# An antibody Fv against a Shewanella PilZ domain

The surface covered by this antibody Fv is made mostly of β-strands, with a few loop residues alongside, and mixes charged and polar side chains with exposed hydrophobic ones. It belongs to a PilZ domain-containing protein from Shewanella, of which the sequence shown may be a single domain. All structures and binding outcomes described here are computed rather than measured.

Target: MGDDNVESFKERRTSLRVDLESEEVRLGWQDKDEQLRTDTATCVDLSRKGLLFEYRQPFPQGALVEVTFNSGSDAQNTVKGQVCRCTESQTGYRIALQLF

Starting design: VH: DVQLQESGPSLVKPSQTLSLTCSVTGDSITNNAWSWIRKFPGNRLEYMGYVAFDGSTKYNPSLKSRISITRDTSKNQYYLDLNSVTTEDTATYYCANILLYYWGQGTLVTVSA VL: DIVLTQSPATLSVTPGNSVSLSCRASQSIEFRLHWYQQKSHESPRLLIKYASERASGIPSRFRGRGRGTRFRLSINSVETEDFGMYFCQQDLTAHFTFGGGTKLEIK

The two are predicted to dock like this:
């Protein structure tokens, strides 16, 4: 298994299917009662200034949301932002986050 | 690269309003959220509050009746107003983004008669 | 308010030795604990975000650990440039708070 073919094939296939296989992320936020919430969601798009994720519940505009990539690994990275848009989708809601 | 610079008076009399400006270069202030922090003599840091992307503000409860953070997008600046100062407000004041990843140089403000 | 208590207040160390700084929160903040360094006449600099995530450009000798109420910052093989103040900070709520600081000084 030092065989680049198998690991490379797996990585390339994952890459080639980005439009079909979105990245799972961990969300952190405080709800309207200021209770801390944690759940998983699907990151649909990520740029330097913004993040688009899908989740089963809506977020109010202005809410602060933490998004953790690669949770629990050495590559873990958490970003935080403010919700600027929330629209209904076929599977739930698409939430646009302006990243700090 | 984003840079922040505080400006304003270095001396303010008790009971007056302390007013500081943070000038932001390298990005539009509407592209982030911005905060004020102060460091007292003796190295104690206090978070004062922020103004968010949508212009909404959140203030340290101990300052809520005296503090105002505003911005002027046409000048790419945001501001701190702290009313009714006392000598206990003497501190070095910093501007920073909301996550405190980028800080200004700090400006010492002395409150003295 | 969420109170962060840092210990020790002062830590004297010979360069090359390793140290560990503590920060204790008055209630659980899970992993929402951040570490800053401030040298004389400089602004604070972010070292570690979210307990263990090193900020960009921070050397690997800085490591953060902890969850809940107890957190540590380790500095392996302290270098002369590392002396200064270290602060922890929490952002669980919008009312962010800082610890009282630990001064790291040359022995």
């Amino acid at each position: 298994m030092g065989d680049d073919n198998v690991e490379s094939f797996k990585e390339r296939r994952t890459s080639l299917r980005v439009d079909l296989e979105s990245e799972e992320v961990r969300l952190g936020w405080q709800d309207k009662d200021e209770q801390l919430r944690t759940d998983t969601a699907t990151c649909v798009d990520l740029s330097r200034k913004g993040l688009l994720f899908e989740y089963r519940q809506p977020f109010p505009q202005g809410a602060l949301v933490e998004v953790t990539f690669n949770s629990g690994s050495d590559a873990q990275n958490t970003v935080k932002g403010q919700v600027c848009r929330c629209t209904e989708s076929q599977t739930g809601y698409r939430i646009a986050l302006q990243l700090f | 690269d984003v840079q922040l610079q505080e400006s304003g008076p270095s001396l303010v009399k008790p009971s007056q309003t302390l007013s500081l400006t943070c000038s932001v270069t390298g990005d539009s202030i509407t592209n982030n959220a911005w905060s004020w922090i102060r460091k007292f003599p003796g190295n104690r840091l206090e978070y004062m509050g922020y103004v968010a992307f949508d212009g909404s503000t959140k203030y340290n409860p101990s300052l809520k009746s005296r503090i105002s953070i505003t911005r002027d997008t046409s000048k790419n600046q945001y501001y701190l107003d702290l009313n009714s100062v006392t000598t206990e407000d003497t501190a070095t004041y910093y501007c920073a983004n909301i996550l405190l990843y980028y800080w200004g140089q700090g400006t010492l403000v002395t409150v003295s008669a | 308010d969420i109170v962060l208590t840092q210990s020790p207040a002062t830590l004297s160390v010979t360069p090359g030795n390793s140290v560990s700084l503590s920060c204790r929160a008055s209630q659980s903040i899970e992993f929402r604990l951040h570490w800053y360094q401030q040298k004389s006449h400089e602004s604070p600099r972010l070292l570690i975000k979210y307990a263990s995530e090193r900020a960009s450009g921070i050397p690997s000798r800085f490591r953060g650990r902890g969850r809940g109420t107890r957190f540590r910052l380790s500095i392996n093989s302290v270098e002369t440039e590392d002396f200064g103040m270290y602060f922890c900070q929490q952002d669980l709520t919008a009312h962010f708070t800082f610890g009282g600081g630990t001064k790291l000084e040359i022995k």

Residues are numbered sequentially along each chain, not by an antibody scheme. Initially, heavy Asn32, Ala33, Phe53, Ile98 and Leu99 gather around target Phe100, while light Arg32 and Asp91 form salt bridges with target Glu66 and Lys80, respectively. Each variant is built on, and compared with, the best design so far.

## Heavy p.Asn31His and p.Asp54Glu

This pair is predicted to leave the stability of the complex about the same, and is not kept. In CDR-H1, histidine only grazes target Lys49 and Leu99, as asparagine did. In CDR-H2, the longer glutamate reaches a hydrogen bond with target Gln82, but heavy Phe53 loses contact with target Leu99.

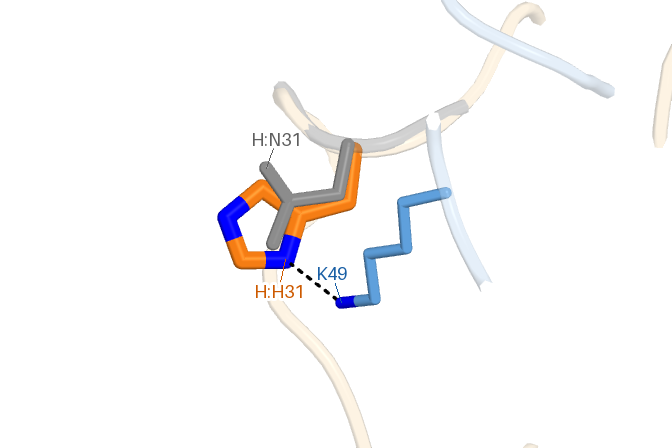
Heavy p.Asn31His near target Lys49, with the old side chain gray, the new one orange and target residues blue. The close-ups each come from a single predicted structure, whose polar contacts are dashed; the text counts only contacts that most of the models share.

## Heavy p.Phe53Ser

Serine here is predicted to destabilize the complex, so phenylalanine stays. The CDR-H2 ring lies against target Gln82, Gln98, Leu99 and Phe100. Serine keeps the backbone hydrogen bond to Gln82 and adds another, and further bonds appear elsewhere, but these apparently cannot replace the lost nonpolar surface.

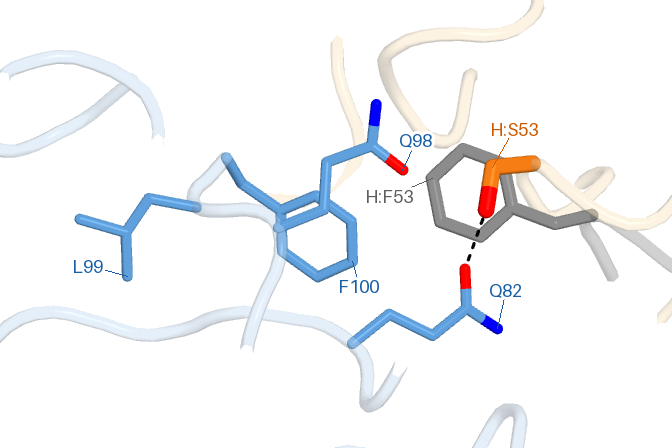
Heavy p.Phe53Ser beside target Gln82, Gln98, Leu99 and Phe100.

## Heavy p.Leu99Arg and light p.Glu30Leu

Together these are predicted to destabilize the complex greatly, and both are dropped. Heavy Leu99, in CDR-H3, rests against target Lys80 and Phe100, whereas arginine retains only Phe100. A positive charge beside Lys80 is a plausible liability, though its effect is not isolated. Light position 30, in CDR-L1, is marginal with either side chain.

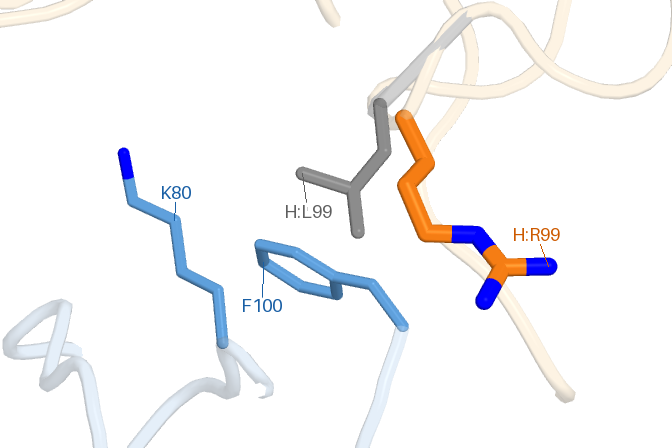
Heavy p.Leu99Arg with target Lys80 and Phe100.

## Light p.Tyr50Trp and p.Leu92Tyr

This variant is predicted to destabilize the complex severely and is discarded. Light Tyr50, in CDR-L2, had covered target Glu66 and Thr78, and light Leu92, in CDR-L3, had met target Leu36. Both replacements are bulkier, so crowding is possible, but no reliable binding arrangement emerges to show it.

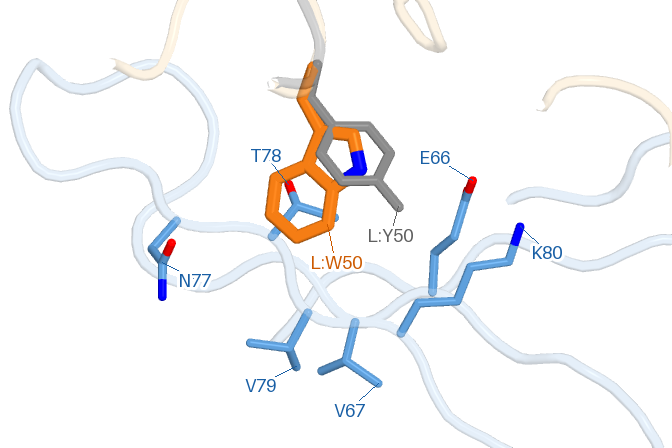
Light p.Tyr50Trp laid onto the earlier design's pose, near target Glu66, Asn77, Thr78 and Lys80.

## Heavy p.Asn31Arg and p.Phe53Ser

The combination is predicted to destabilize the complex and is set aside. Heavy Arg31 gains a backbone hydrogen bond to target Gln98, while heavy Ser53 again exchanges the ring's packing for a bond to target Gln82. The result resembles that of serine alone, suggesting that arginine does little to compensate.

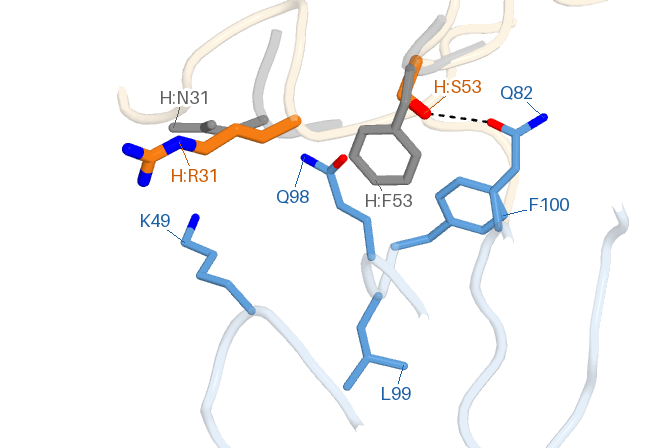
Heavy p.Asn31Arg and p.Phe53Ser with target Lys49, Gln82, Gln98, Leu99 and Phe100.

## Light p.Glu30Asp

Shortening this side chain is predicted to leave stability essentially unchanged, and glutamate is retained. It only brushes target Leu36 and Thr38, and aspartate makes no persistent contact. With the charge preserved, there seems little to lose.

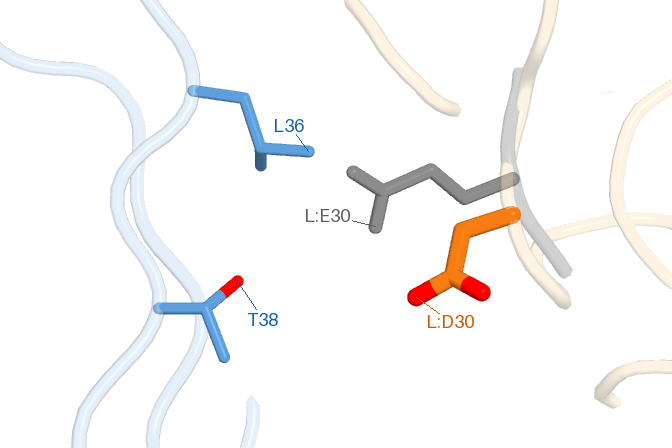
Light p.Glu30Asp near target Leu36 and Thr38.

## Heavy p.Phe53Ile and light p.Glu53Leu

These substitutions are predicted to destabilize the complex sharply, and neither is adopted. Light Glu53, in CDR-L2, had lain along target Gln76, Asn77 and Thr78, hydrogen-bonding to Gln76 and to both the side chain and backbone of Thr78. A leucine side chain cannot make those bonds, and isoleucine removes the heavy-chain ring beside target Phe100. The variant cannot be placed with confidence, and the two effects remain inseparable.

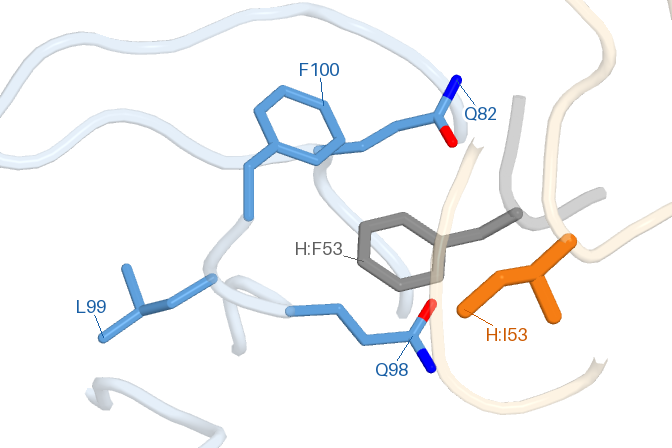
Heavy p.Phe53Ile laid onto the earlier design's pose, with target Gln82, Gln98, Leu99 and Phe100.

## Heavy p.Asp27Thr and p.Leu99Arg

The pair is predicted to destabilize the complex greatly and is rejected. Threonine removes the charge with which heavy Asp27, in CDR-H1, paired with target Lys49, and the model finds no dependable binding mode. Both variants carrying heavy Arg99 have fared badly, which casts suspicion on it, although each includes another substitution.

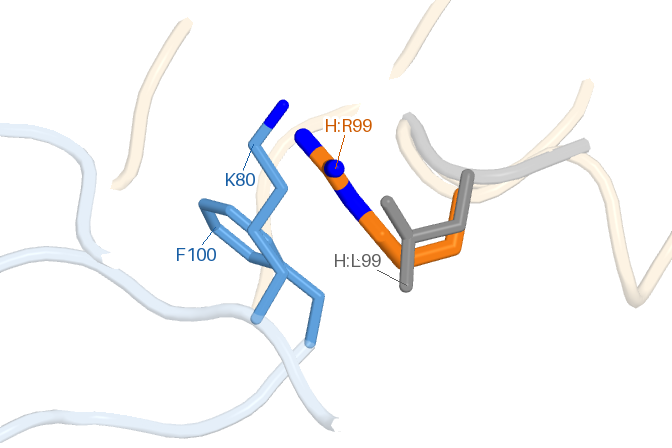
Heavy p.Leu99Arg laid onto the earlier design's pose, beside target Lys80 and Phe100.

## Light p.Phe31Tyr

Adding this hydroxyl is predicted to stabilize the complex, and the variant becomes the best design so far. The CDR-L1 phenylalanine lay against target Arg26. Tyrosine preserves that contact, extends to target Glu66 and hydrogen-bonds to it. The gain probably comes from supplying a donor to the carboxylate without giving up the ring.

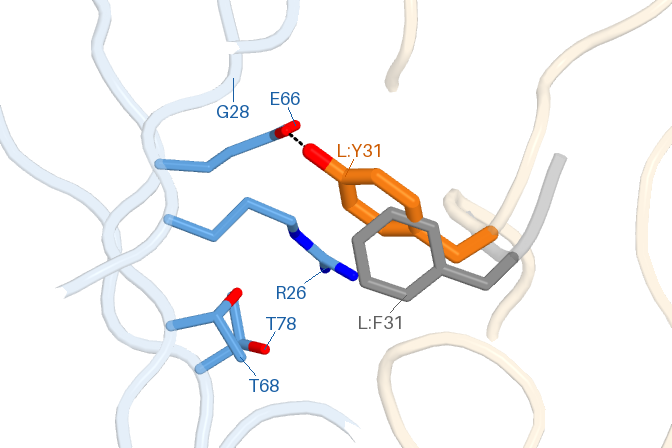
Light p.Phe31Tyr among target Arg26, Gly28, Glu66, Thr68 and Thr78.

## Light p.Glu30Lys and p.Leu92Phe

Made on the light Tyr31 design, these are predicted to destabilize the complex heavily and are not carried forward. Both original side chains touch target Leu36 in that design. One substitution reverses a charge and the other adds bulk, but without a trustworthy model of the bound state, contacts cannot explain the loss.

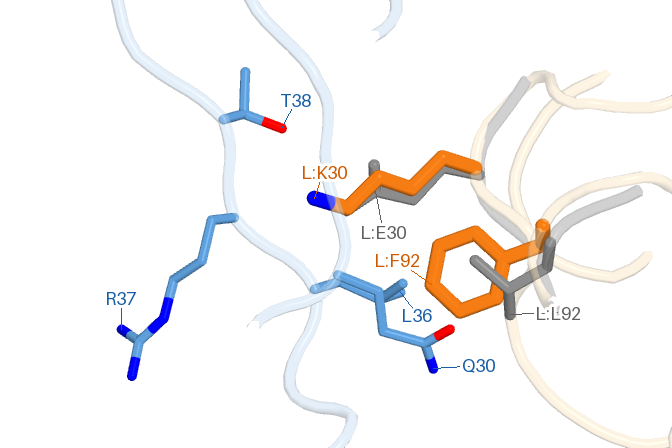
Light p.Glu30Lys and p.Leu92Phe laid onto the earlier design's pose, near target Gln30, Leu36, Arg37 and Thr38.

## Heavy p.Leu99Val and light p.Arg32His

This variant is predicted to be about as stable as the best design so far, which stays in place. Valine maintains the contacts with target Lys80 and Phe100. In CDR-L1, histidine replaces arginine's salt bridge to target Glu66 with a hydrogen bond and touches target Leu36. Light Tyr31 loses its hold on Glu66, while light Arg67 is no longer close to the like charge of target Arg26, so gains and losses may cancel.

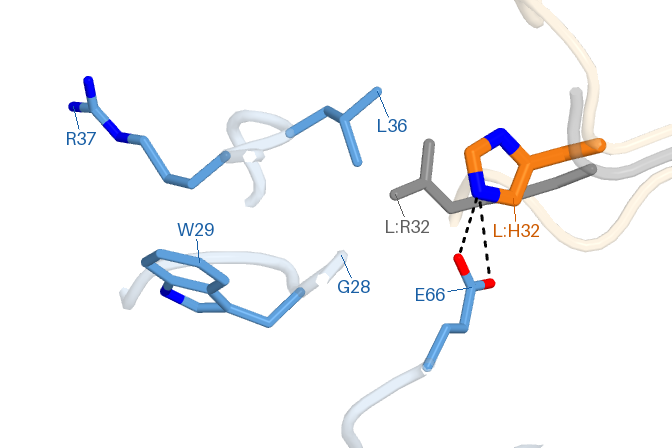
Light p.Arg32His with target Gly28, Trp29, Leu36, Arg37 and Glu66.

## Heavy p.Asn31Asp and p.Ala52Leu

These two are predicted to stabilize the complex, and both join light Tyr31 in the best design so far. Where asparagine only skimmed target Lys49, aspartate lies against it and forms a salt bridge. In CDR-H2, alanine hardly reached target Gln82, whereas leucine contacts both Gln82 and Phe100. Charge pairing and fuller packing may each contribute.

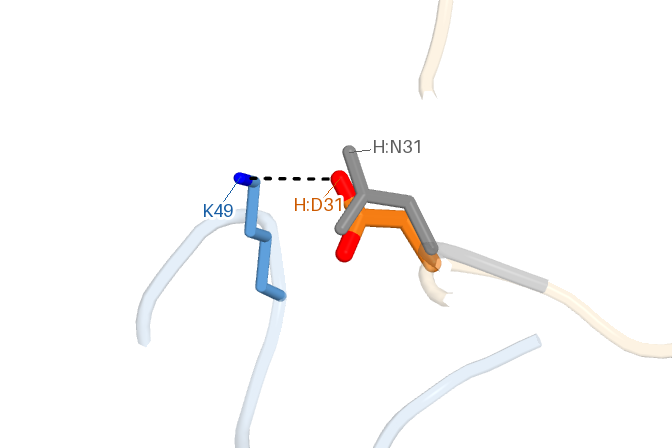
Heavy p.Asn31Asp beside target Lys49.

## Heavy p.Leu52Asn and p.Asp54Ser

The double substitution is predicted to destabilize the complex and is abandoned. Asparagine trades leucine's packing against target Gln82 and Phe100 for a hydrogen bond to Gln82, and serine loses the bond that heavy Asp54 now makes to that residue. Heavy Phe53 also gives up its backbone bond and its contact with target Leu99. CDR-H2 appears to loosen, even though heavy Asp27 regains a salt bridge with target Lys49.

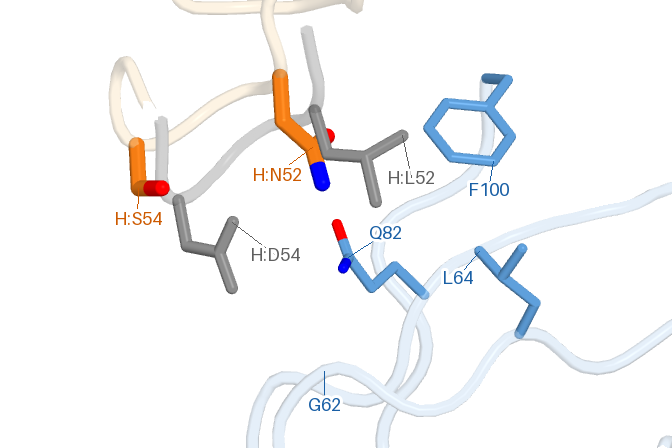
Heavy p.Leu52Asn and p.Asp54Ser with target Gly62, Leu64, Gln82 and Phe100.

## Heavy p.Phe53Leu and light p.Leu92Phe

Predicted stability hardly moves with this pair, and it is not kept. The Fv shifts on the target. Heavy Leu53 holds the backbone bond to target Gln82 and touches target Gln98 and Phe100, a smaller footprint than the ring's, while heavy Leu52 leaves Phe100. Light Phe92 meets target Leu36 and adds a backbone bond to target Gln30. Leucine can evidently serve at heavy 53 in this setting, and phenylalanine at light 92 is not always disruptive.

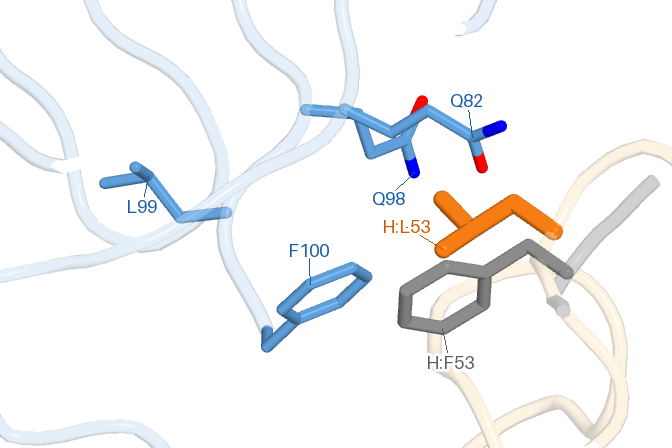
Heavy p.Phe53Leu beside target Gln82, Gln98, Leu99 and Phe100.

## Heavy p.Leu99Val and light p.Leu92Ala

Trimming both side chains is predicted to stabilize the complex, and both substitutions are kept. Valine still touches target Phe100, and alanine still touches target Leu36. Elsewhere, heavy Leu52 reaches target Leu64, light Asp91 adds a backbone hydrogen bond to target Lys80, and heavy Asp27 replaces heavy Asp31 as the partner of target Lys49. Smaller residues may let the loops settle better, but neither substitution can be credited alone.

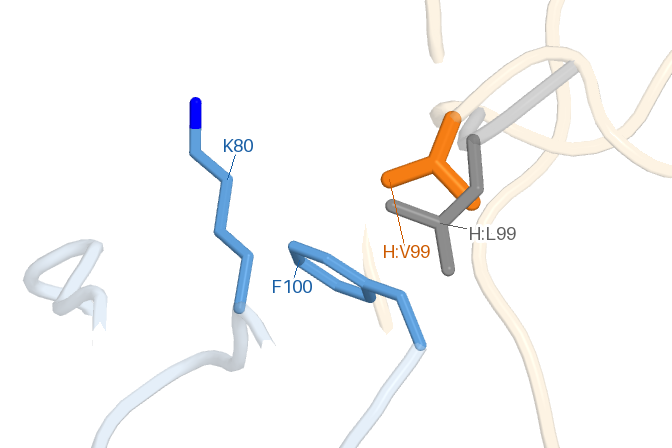
Heavy p.Leu99Val with target Lys80 and Phe100.

## What the predictions favor

The best design overall carries heavy p.Asn31Asp, p.Ala52Leu and p.Leu99Val with light p.Phe31Tyr and p.Leu92Ala. It is predicted to form a far more stable complex than the starting design, and its interface is modelled with confidence.

Final design: VH: DVQLQESGPSLVKPSQTLSLTCSVTGDSITDNAWSWIRKFPGNRLEYMGYVLFDGSTKYNPSLKSRISITRDTSKNQYYLDLNSVTTEDTATYYCANIVLYYWGQGTLVTVSA VL: DIVLTQSPATLSVTPGNSVSLSCRASQSIEYRLHWYQQKSHESPRLLIKYASERASGIPSRFRGRGRGTRFRLSINSVETEDFGMYFCQQDATAHFTFGGGTKLEIK

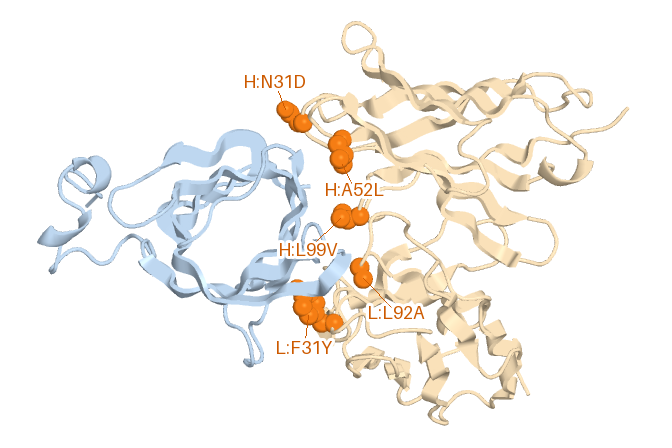
The final complex, with the target pale blue, the binder pale orange and side chains that differ from the start shown as orange spheres.

On the heavy chain, the predictions favor hydrophobic enclosure of target Phe100, with leucine at 52, phenylalanine or possibly leucine at 53, isoleucine at 98 and a compact aliphatic residue at 99. Hydrogen bonds to target Gln82 accompany this packing, and an aspartate in CDR-H1 answers target Lys49.

On the light chain, they favor Tyr31 and Arg32 around target Glu66, with the tyrosine hydroxyl the only gain isolated by a single substitution. The best design also retains Asp91 against target Lys80, and Tyr50 and Glu53 along the stretch around target Thr78. Alanine at light 92 suffices to meet target Leu36.

The clearest thing to avoid is trading hydrophobic packing in CDR-H2 for small polar side chains, even when they add hydrogen bonds. Arginine at heavy 99, tryptophan at light 50, lysine at light 30 and leucine at light 53 also warrant caution, although their large predicted losses all come in combination with other substitutions.